The target was the cadherin domain of human Protocadherin-16.

Target sequence: PLNLLSTSVAENQPPGTLVTTLHAIDGDAGAFGRLRYSLLEAGPGPEGREAFALNSSTGELRARVPFDYEHTESFRLLVGAADAGNLSASVTVSVLVTGEDEYDPVF

Starting antibody Fv: VH: EVQLVQSGAEVKKPGESLKISCKGSGYTNEYFYDGWVRQMPGKGLEWMGMIKMKSLRTYYSEKFKVQVTISADKSISTAYLQWSSLKASDTAMYYCARIEPLLGYAMDYWGQGTLVTVSS VL: DIVMTQTPLSLSVTPGQPASISCRSSQSLYLYYVDQDLHWYLQKPGQSPQLLIYEVSNRFSGVPDRFSGSGSGTDFTLKISRVEAEDVGVYYCMQDTFRPYTFGQGTKVEIK

A model of the two together, with the target as the first chain:
Amino acid sequence: PLNLLSTSVAENQPPGTLVTTLHAIDGDAGAFGRLRYSLLEAGPGPEGREAFALNSSTGELRARVPFDYEHTESFRLLVGAADAGNLSASVTVSVLVTGEDEYDPVF
Amino acid sequence: EVQLVQSGAEVKKPGESLKISCKGSGYTNEYFYDGWVRQMPGKGLEWMGMIKMKSLRTYYSEKFKVQVTISADKSISTAYLQWSSLKASDTAMYYCARIEPLLGYAMDYWGQGTLVTVSS
Amino acid sequence: DIVMTQTPLSLSVTPGQPASISCRSSQSLYLYYVDQDLHWYLQKPGQSPQLLIYEVSNRFSGVPDRFSGSGSGTDFTLKISRVEAEDVGVYYCMQDTFRPYTFGQGTKVEIK
């Protein structure tokens, strides 16, 4: 089933940082469970699709670049899961970029 | 059957404007992109940019970003490549292609090409 | 920019014999399994390019099984197990892992 997934990643994390792992709702179709994940669209932001790497087999979504909170606060990604090249499901992933803050206690 | 049909060949002079078209048919999925590829005479292929047909959001190769405008009219499944002022160096074959995200953004179906000749 | 270097640039093949085309990227495309964004196209004489192989090794619909692709990281190969007359043309590899997306310079395959 389609739903909106919200997740976050801190700014300035190194390339390769895991953002989240996507799972098709209800796992597999019972027969094979061989869904292939594809990034169908990457929403507003400096690089769109280029900001993320999506493992088609595992659903692991990783940052390709360090994010800059002051430049882009969030991304909206459309991820598809396909069976034998036919799109079976999609989910919108909202990725919030959080500030790289270690707040010291105020005086 | 998926088809991409491009507008006919153009012969232009430097400084003239031009808008060429690419009409897709045989598919209804709105997650595709339309991509543009240049092939200069006797040369290889160069990726110019693409447009997401549903959102009309455009993505350009930096080399072409200020030279051309990519646009679309999604109600008629047509994408456009446009110059405001042609140069002789714009003489080339221009291909459109459907970009399929499910195939790693490969260009799975191509138009027949539009030859643009710019000569003084 | 990622430079895609093909070797050889030209190849004359006796019909029925195998052919192999190499494509090397100037930077690894193996980044969290994104090396699957390496594709092969064929442009037959006087025609538009057509997709042969997507994501390294997957044949596109209607492509004969004599075409195969392999590789990872910086080194990719297209093989034609038995070249036929209809296979004549220029073969291009292409990466869309990093912008600007880039093609190799092409390998012309001829029948001798």

All structures and binding outcomes described here were computational predictions, and none was measured.

According to the prediction, VL p.Phe98Tyr (numbered sequentially along each chain) made the binder no better or worse at holding the target. Either ring at this CDR-L3 position only grazed target Arg64, so the added hydroxyl apparently found no useful partner. Phenylalanine stayed.

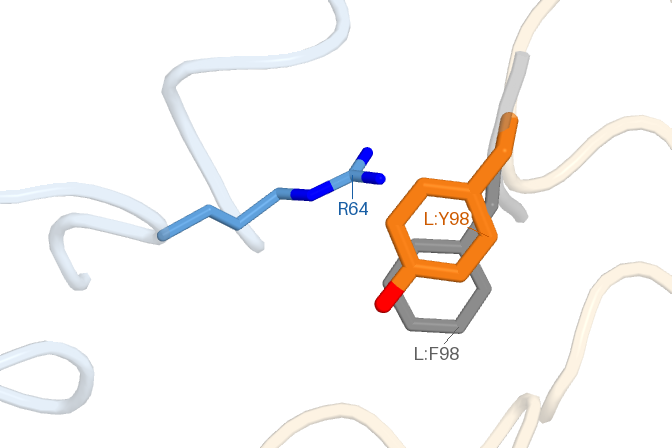
VL p.Phe98Tyr is shown beside target Arg64, with the old side chain gray, the new one orange and the target blue. Only one of the repeated predictions is pictured each time, with dashes for its possible hydrogen bonds; the text follows the consensus of the predictions, so the two can differ.

The VH p.Leu102Ile variant's predicted affinity stayed about level with that of the starting design. In CDR-H3, leucine lay against target Leu40, Ala82 and Leu87, whereas isoleucine, which branches nearer the backbone, reached only Leu87. New packing by VH Tyr31 against target Leu40 and Leu78 may have compensated. Leucine was kept.

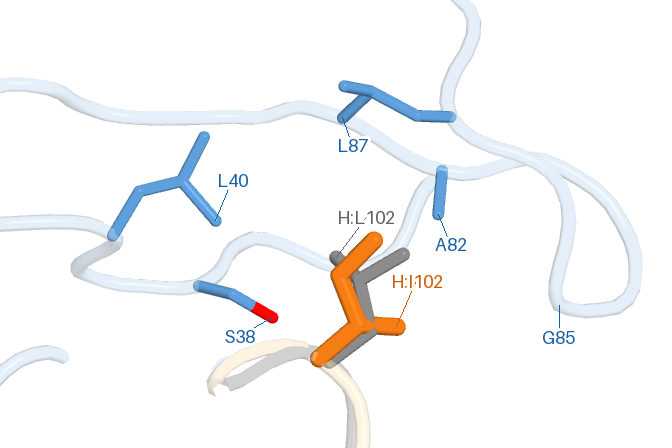
VH p.Leu102Ile is shown with target Leu40, Ala82 and Leu87.

Once VL p.Val34Ala was introduced, the modelled interaction with the target strengthened. Both residues rested against target Ala53 from CDR-L1, so that contact alone did not explain the gain. Removing valine's β-branch may have let the loop settle more comfortably. The mutation was carried forward.

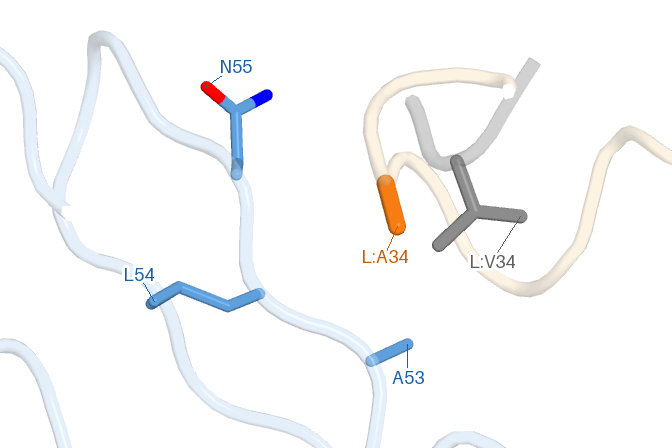
VL p.Val34Ala is shown with target Ala53, Leu54 and Asn55.

The prediction indicated that VL p.Tyr33Gly improved the binder's hold further, and it joined the best design so far. This CDR-L1 residue hydrogen-bonded to target Asn55 through its own backbone, before and after. The unchanged contacts left the cause unclear, though glycine's freedom to adopt unusual backbone angles may have suited the loop.

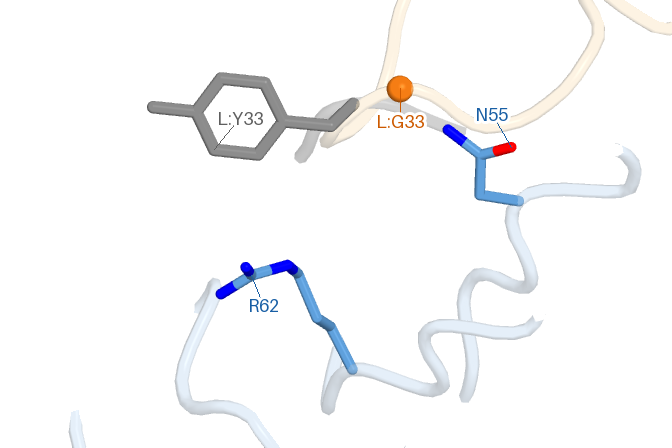
VL p.Tyr33Gly is shown with target Asn55 and Arg62.

The computed affinity of VH p.Arg57Glu remained close to that of the best design so far. Reversing this CDR-H2 charge removed a salt bridge to target Glu41 and left glutamate without a stable partner. VH Lys52 also lost its bridge to that residue, but VH Lys54 formed one, perhaps offsetting the losses. Arginine stayed.

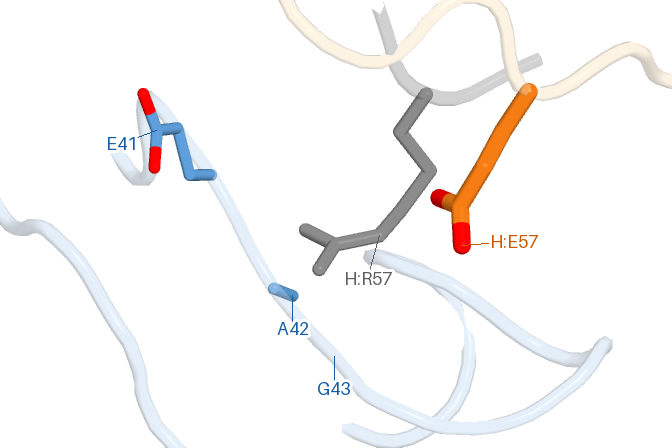
VH p.Arg57Glu is shown with target Glu41, Ala42 and Gly43.

With VH p.Arg57Ile in place, the predicted interaction persisted essentially unaltered. Isoleucine likewise made no lasting contact, and VH Lys54 again took over the pairing with target Glu41. Arginine was retained, although both substitutions suggested that its salt bridge was replaceable.

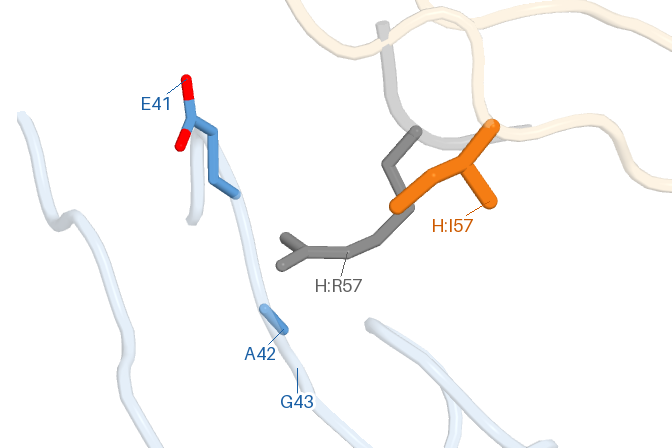
VH p.Arg57Ile is shown near target Glu41, Ala42 and Gly43.

According to the prediction, VL p.Arg99His probably made the binder worse at holding the target, and it was set aside. The CDR-L3 arginine had formed a salt bridge with target Glu50 and a hydrogen bond to the backbone of target Pro46. Histidine, shorter and mostly uncharged, lost both, though it still leaned on Glu50 and bonded to it through its own backbone.

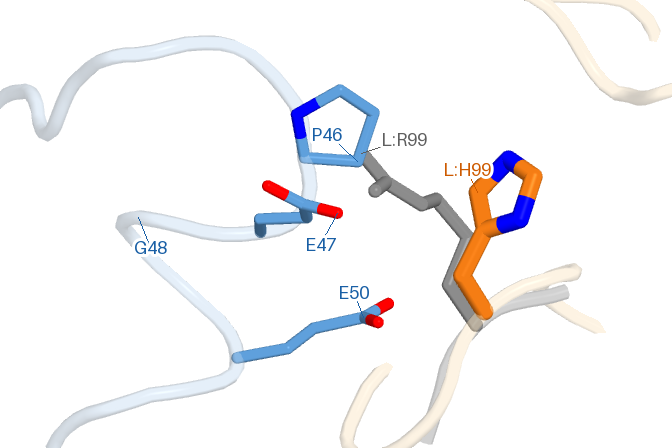
VL p.Arg99His is shown with target Pro46, Glu47 and Glu50.

The VL p.Tyr101Arg variant's predicted affinity sank below that of the best design so far. Tyrosine in CDR-L3 had hydrogen-bonded to target Arg49 and Glu50, whereas arginine held neither. A hydroxyl can both donate and accept hydrogen bonds, which plausibly suited these oppositely charged helical neighbours, while a positive charge risked repulsion from Arg49. Tyrosine was kept.

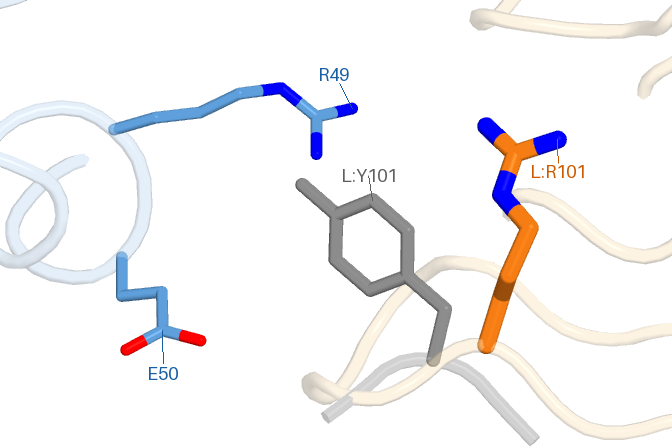
VL p.Tyr101Arg is shown with target Arg49 and Glu50.

After VL p.Tyr32Phe was introduced, the computed interaction was much the same. The CDR-L1 ring still covered target Pro15 and Gly16, while trading contact with target Arg64 for Ala53. The aromatic surface thus seemed to matter more than the hydroxyl. The mutation was not adopted.

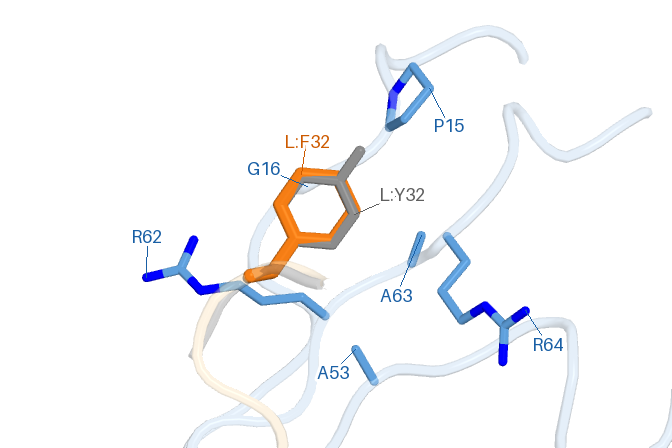
VL p.Tyr32Phe is shown with target Pro15, Gly16, Ala53 and Arg64.

As modelled, VL p.Ala34His neither tightened nor loosened the binder's hold. Alanine's contact with target Ala53 gave way to histidine lying against target Leu54 and hydrogen-bonding to its backbone. A larger residue therefore fitted, suggesting that valine's drawback had been shape more than size. Alanine remained.

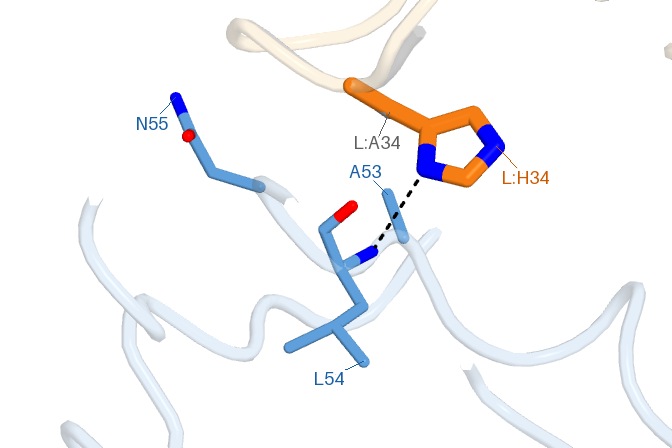
VL p.Ala34His is shown with target Ala53, Leu54 and Asn55.

The expected affinity of VL p.Arg99Ser fell below that of the best design so far. Serine hydrogen-bonded to target Glu50 but lost arginine's salt bridge, its packing and its reach to target Pro46. Together with the histidine variant, this suggested that a neutral hydrogen bond could not replace a long, positive side chain here. Arginine stayed.

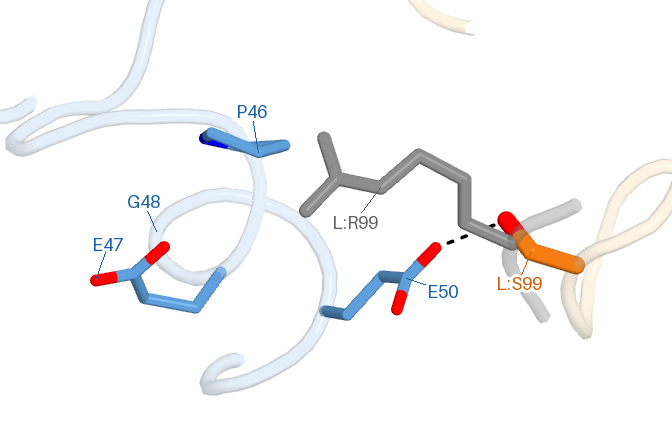
VL p.Arg99Ser is shown with target Pro46, Glu47 and Glu50.

Once VH p.Ser55His was made, the predicted interaction held roughly steady. The CDR-H2 serine had hydrogen-bonded to target Glu41, which the bulkier histidine scarcely met. VH Lys54 once more formed a salt bridge with that glutamate, perhaps making up the difference. Serine was retained.

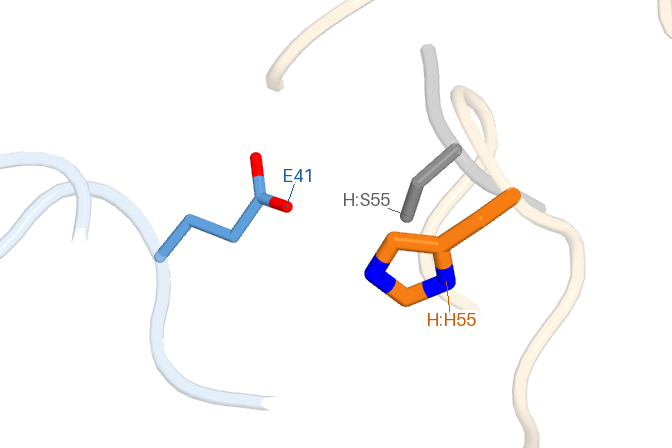
VH p.Ser55His is shown with target Glu41.

VL p.Asp37Asn was predicted to leave the binder about as good at holding the target. The CDR-L1 aspartate had formed a salt bridge with target Arg49, which the neutral amide merely brushed. VL Asp96 still paired with that arginine, possibly making the second charge dispensable. The mutation was not kept.

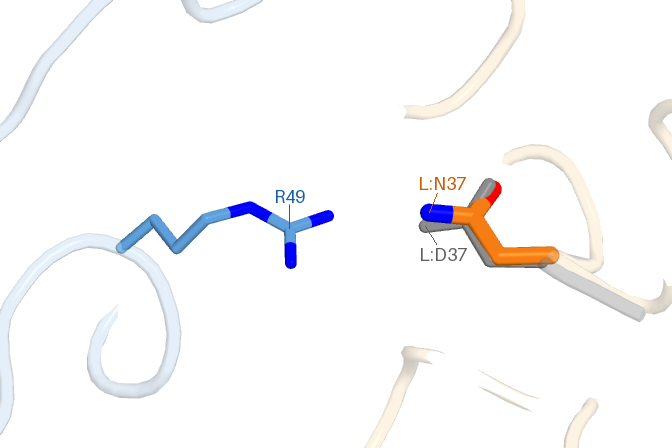
VL p.Asp37Asn is shown with target Arg49.

The VL p.Asp35Thr variant's computed affinity was on a par with that of the best design so far. Aspartate in CDR-L1 had made a salt bridge with target Arg36 and a hydrogen bond to target Ser56. Threonine gave up the bridge but kept the bond to Ser56 and added another to its backbone, which may have been an even exchange. Aspartate stayed.

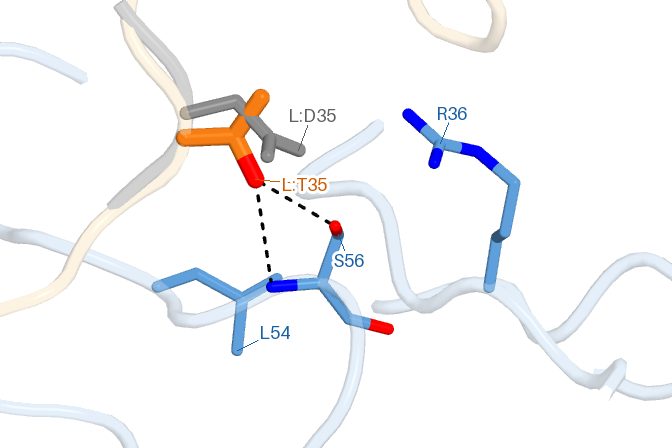
VL p.Asp35Thr is shown with target Arg36, Leu54 and Ser56.

Once VH p.Lys52Ser was introduced, the modelled interaction strengthened, and the mutation was adopted. The CDR-H2 lysine had formed a salt bridge with target Glu41 and a hydrogen bond to the backbone of target Leu40, whereas serine simply hydrogen-bonded to Glu41. New packing appeared elsewhere, with VH Lys54 against target Leu78, VH Arg57 against target Pro44 and VL Tyr32 against target Arg62. The shorter side chain may have let the surfaces fit more closely while still giving the glutamate a partner.

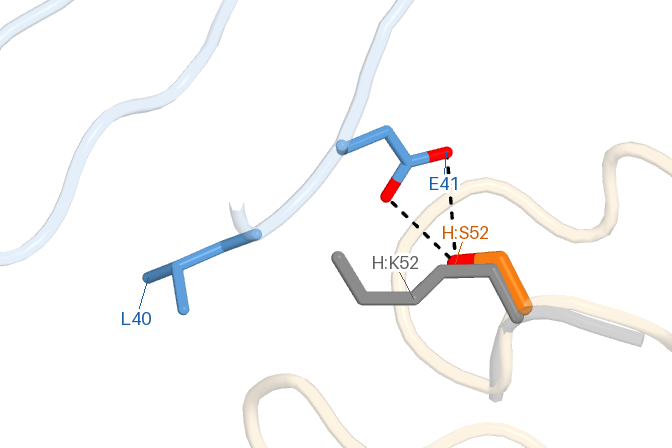
VH p.Lys52Ser is shown with target Leu40 and Glu41.

The best design overall carried VL p.Val34Ala + VL p.Tyr33Gly + VH p.Lys52Ser. It was predicted to bind far better than the starting design, and its interface was modelled with confidence.

Final antibody Fv: VH: EVQLVQSGAEVKKPGESLKISCKGSGYTNEYFYDGWVRQMPGKGLEWMGMISMKSLRTYYSEKFKVQVTISADKSISTAYLQWSSLKASDTAMYYCARIEPLLGYAMDYWGQGTLVTVSS VL: DIVMTQTPLSLSVTPGQPASISCRSSQSLYLYGADQDLHWYLQKPGQSPQLLIYEVSNRFSGVPDRFSGSGSGTDFTLKISRVEAEDVGVYYCMQDTFRPYTFGQGTKVEIK

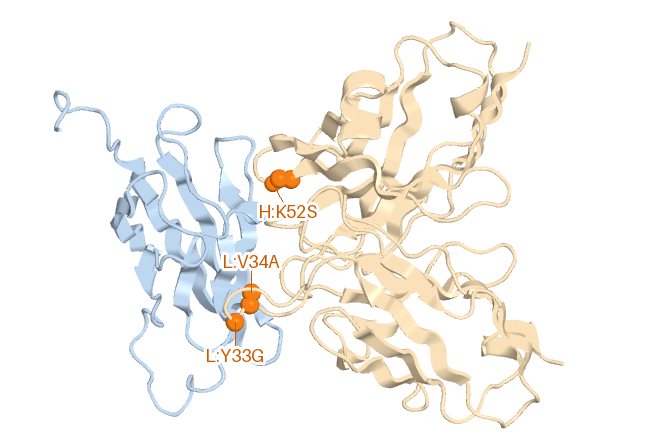
The whole final complex is shown with the target pale blue, the binder pale orange and the side chains that differ from the start as orange spheres.

The predictions favoured a binder that held target Arg49 and Glu50 from CDR-L3. That meant the long, positive VL Arg99 beside Glu50 and the hydroxyl of VL Tyr101 bonding to both residues, with VL Asp96, which was never varied, supplying a countercharge for Arg49. Serine at VL 99 and arginine at VL 101 were the substitutions to avoid, probably along with histidine at VL 99.

Around that polar anchor, the models had VH Tyr31, Pro101 and Leu102 covering the nonpolar patch of target Leu40, Ala82 and Leu87, while VH Tyr33 and Tyr105 hydrogen-bonded to the strand backbone at Leu40. Either leucine or isoleucine served at VH 102, and either tyrosine or phenylalanine at VL 32, over target Pro15 and Gly16. The salt bridges from VH Arg57, VL Asp35 and VL Asp37 each appeared replaceable, though they were never removed together.

Every predicted gain came from a smaller side chain: glycine rather than tyrosine at VL 33 beside target Asn55, alanine rather than valine at VL 34 beside target Ala53, and serine rather than lysine at VH 52 beside target Glu41. Size was not the whole story, since histidine did about as well as alanine at VL 34. On balance, the predictions favoured a flexible residue at VL 33, no β-branch at VL 34 and a short hydrogen-bond donor at VH 52, with the CDR-L3 anchor left intact.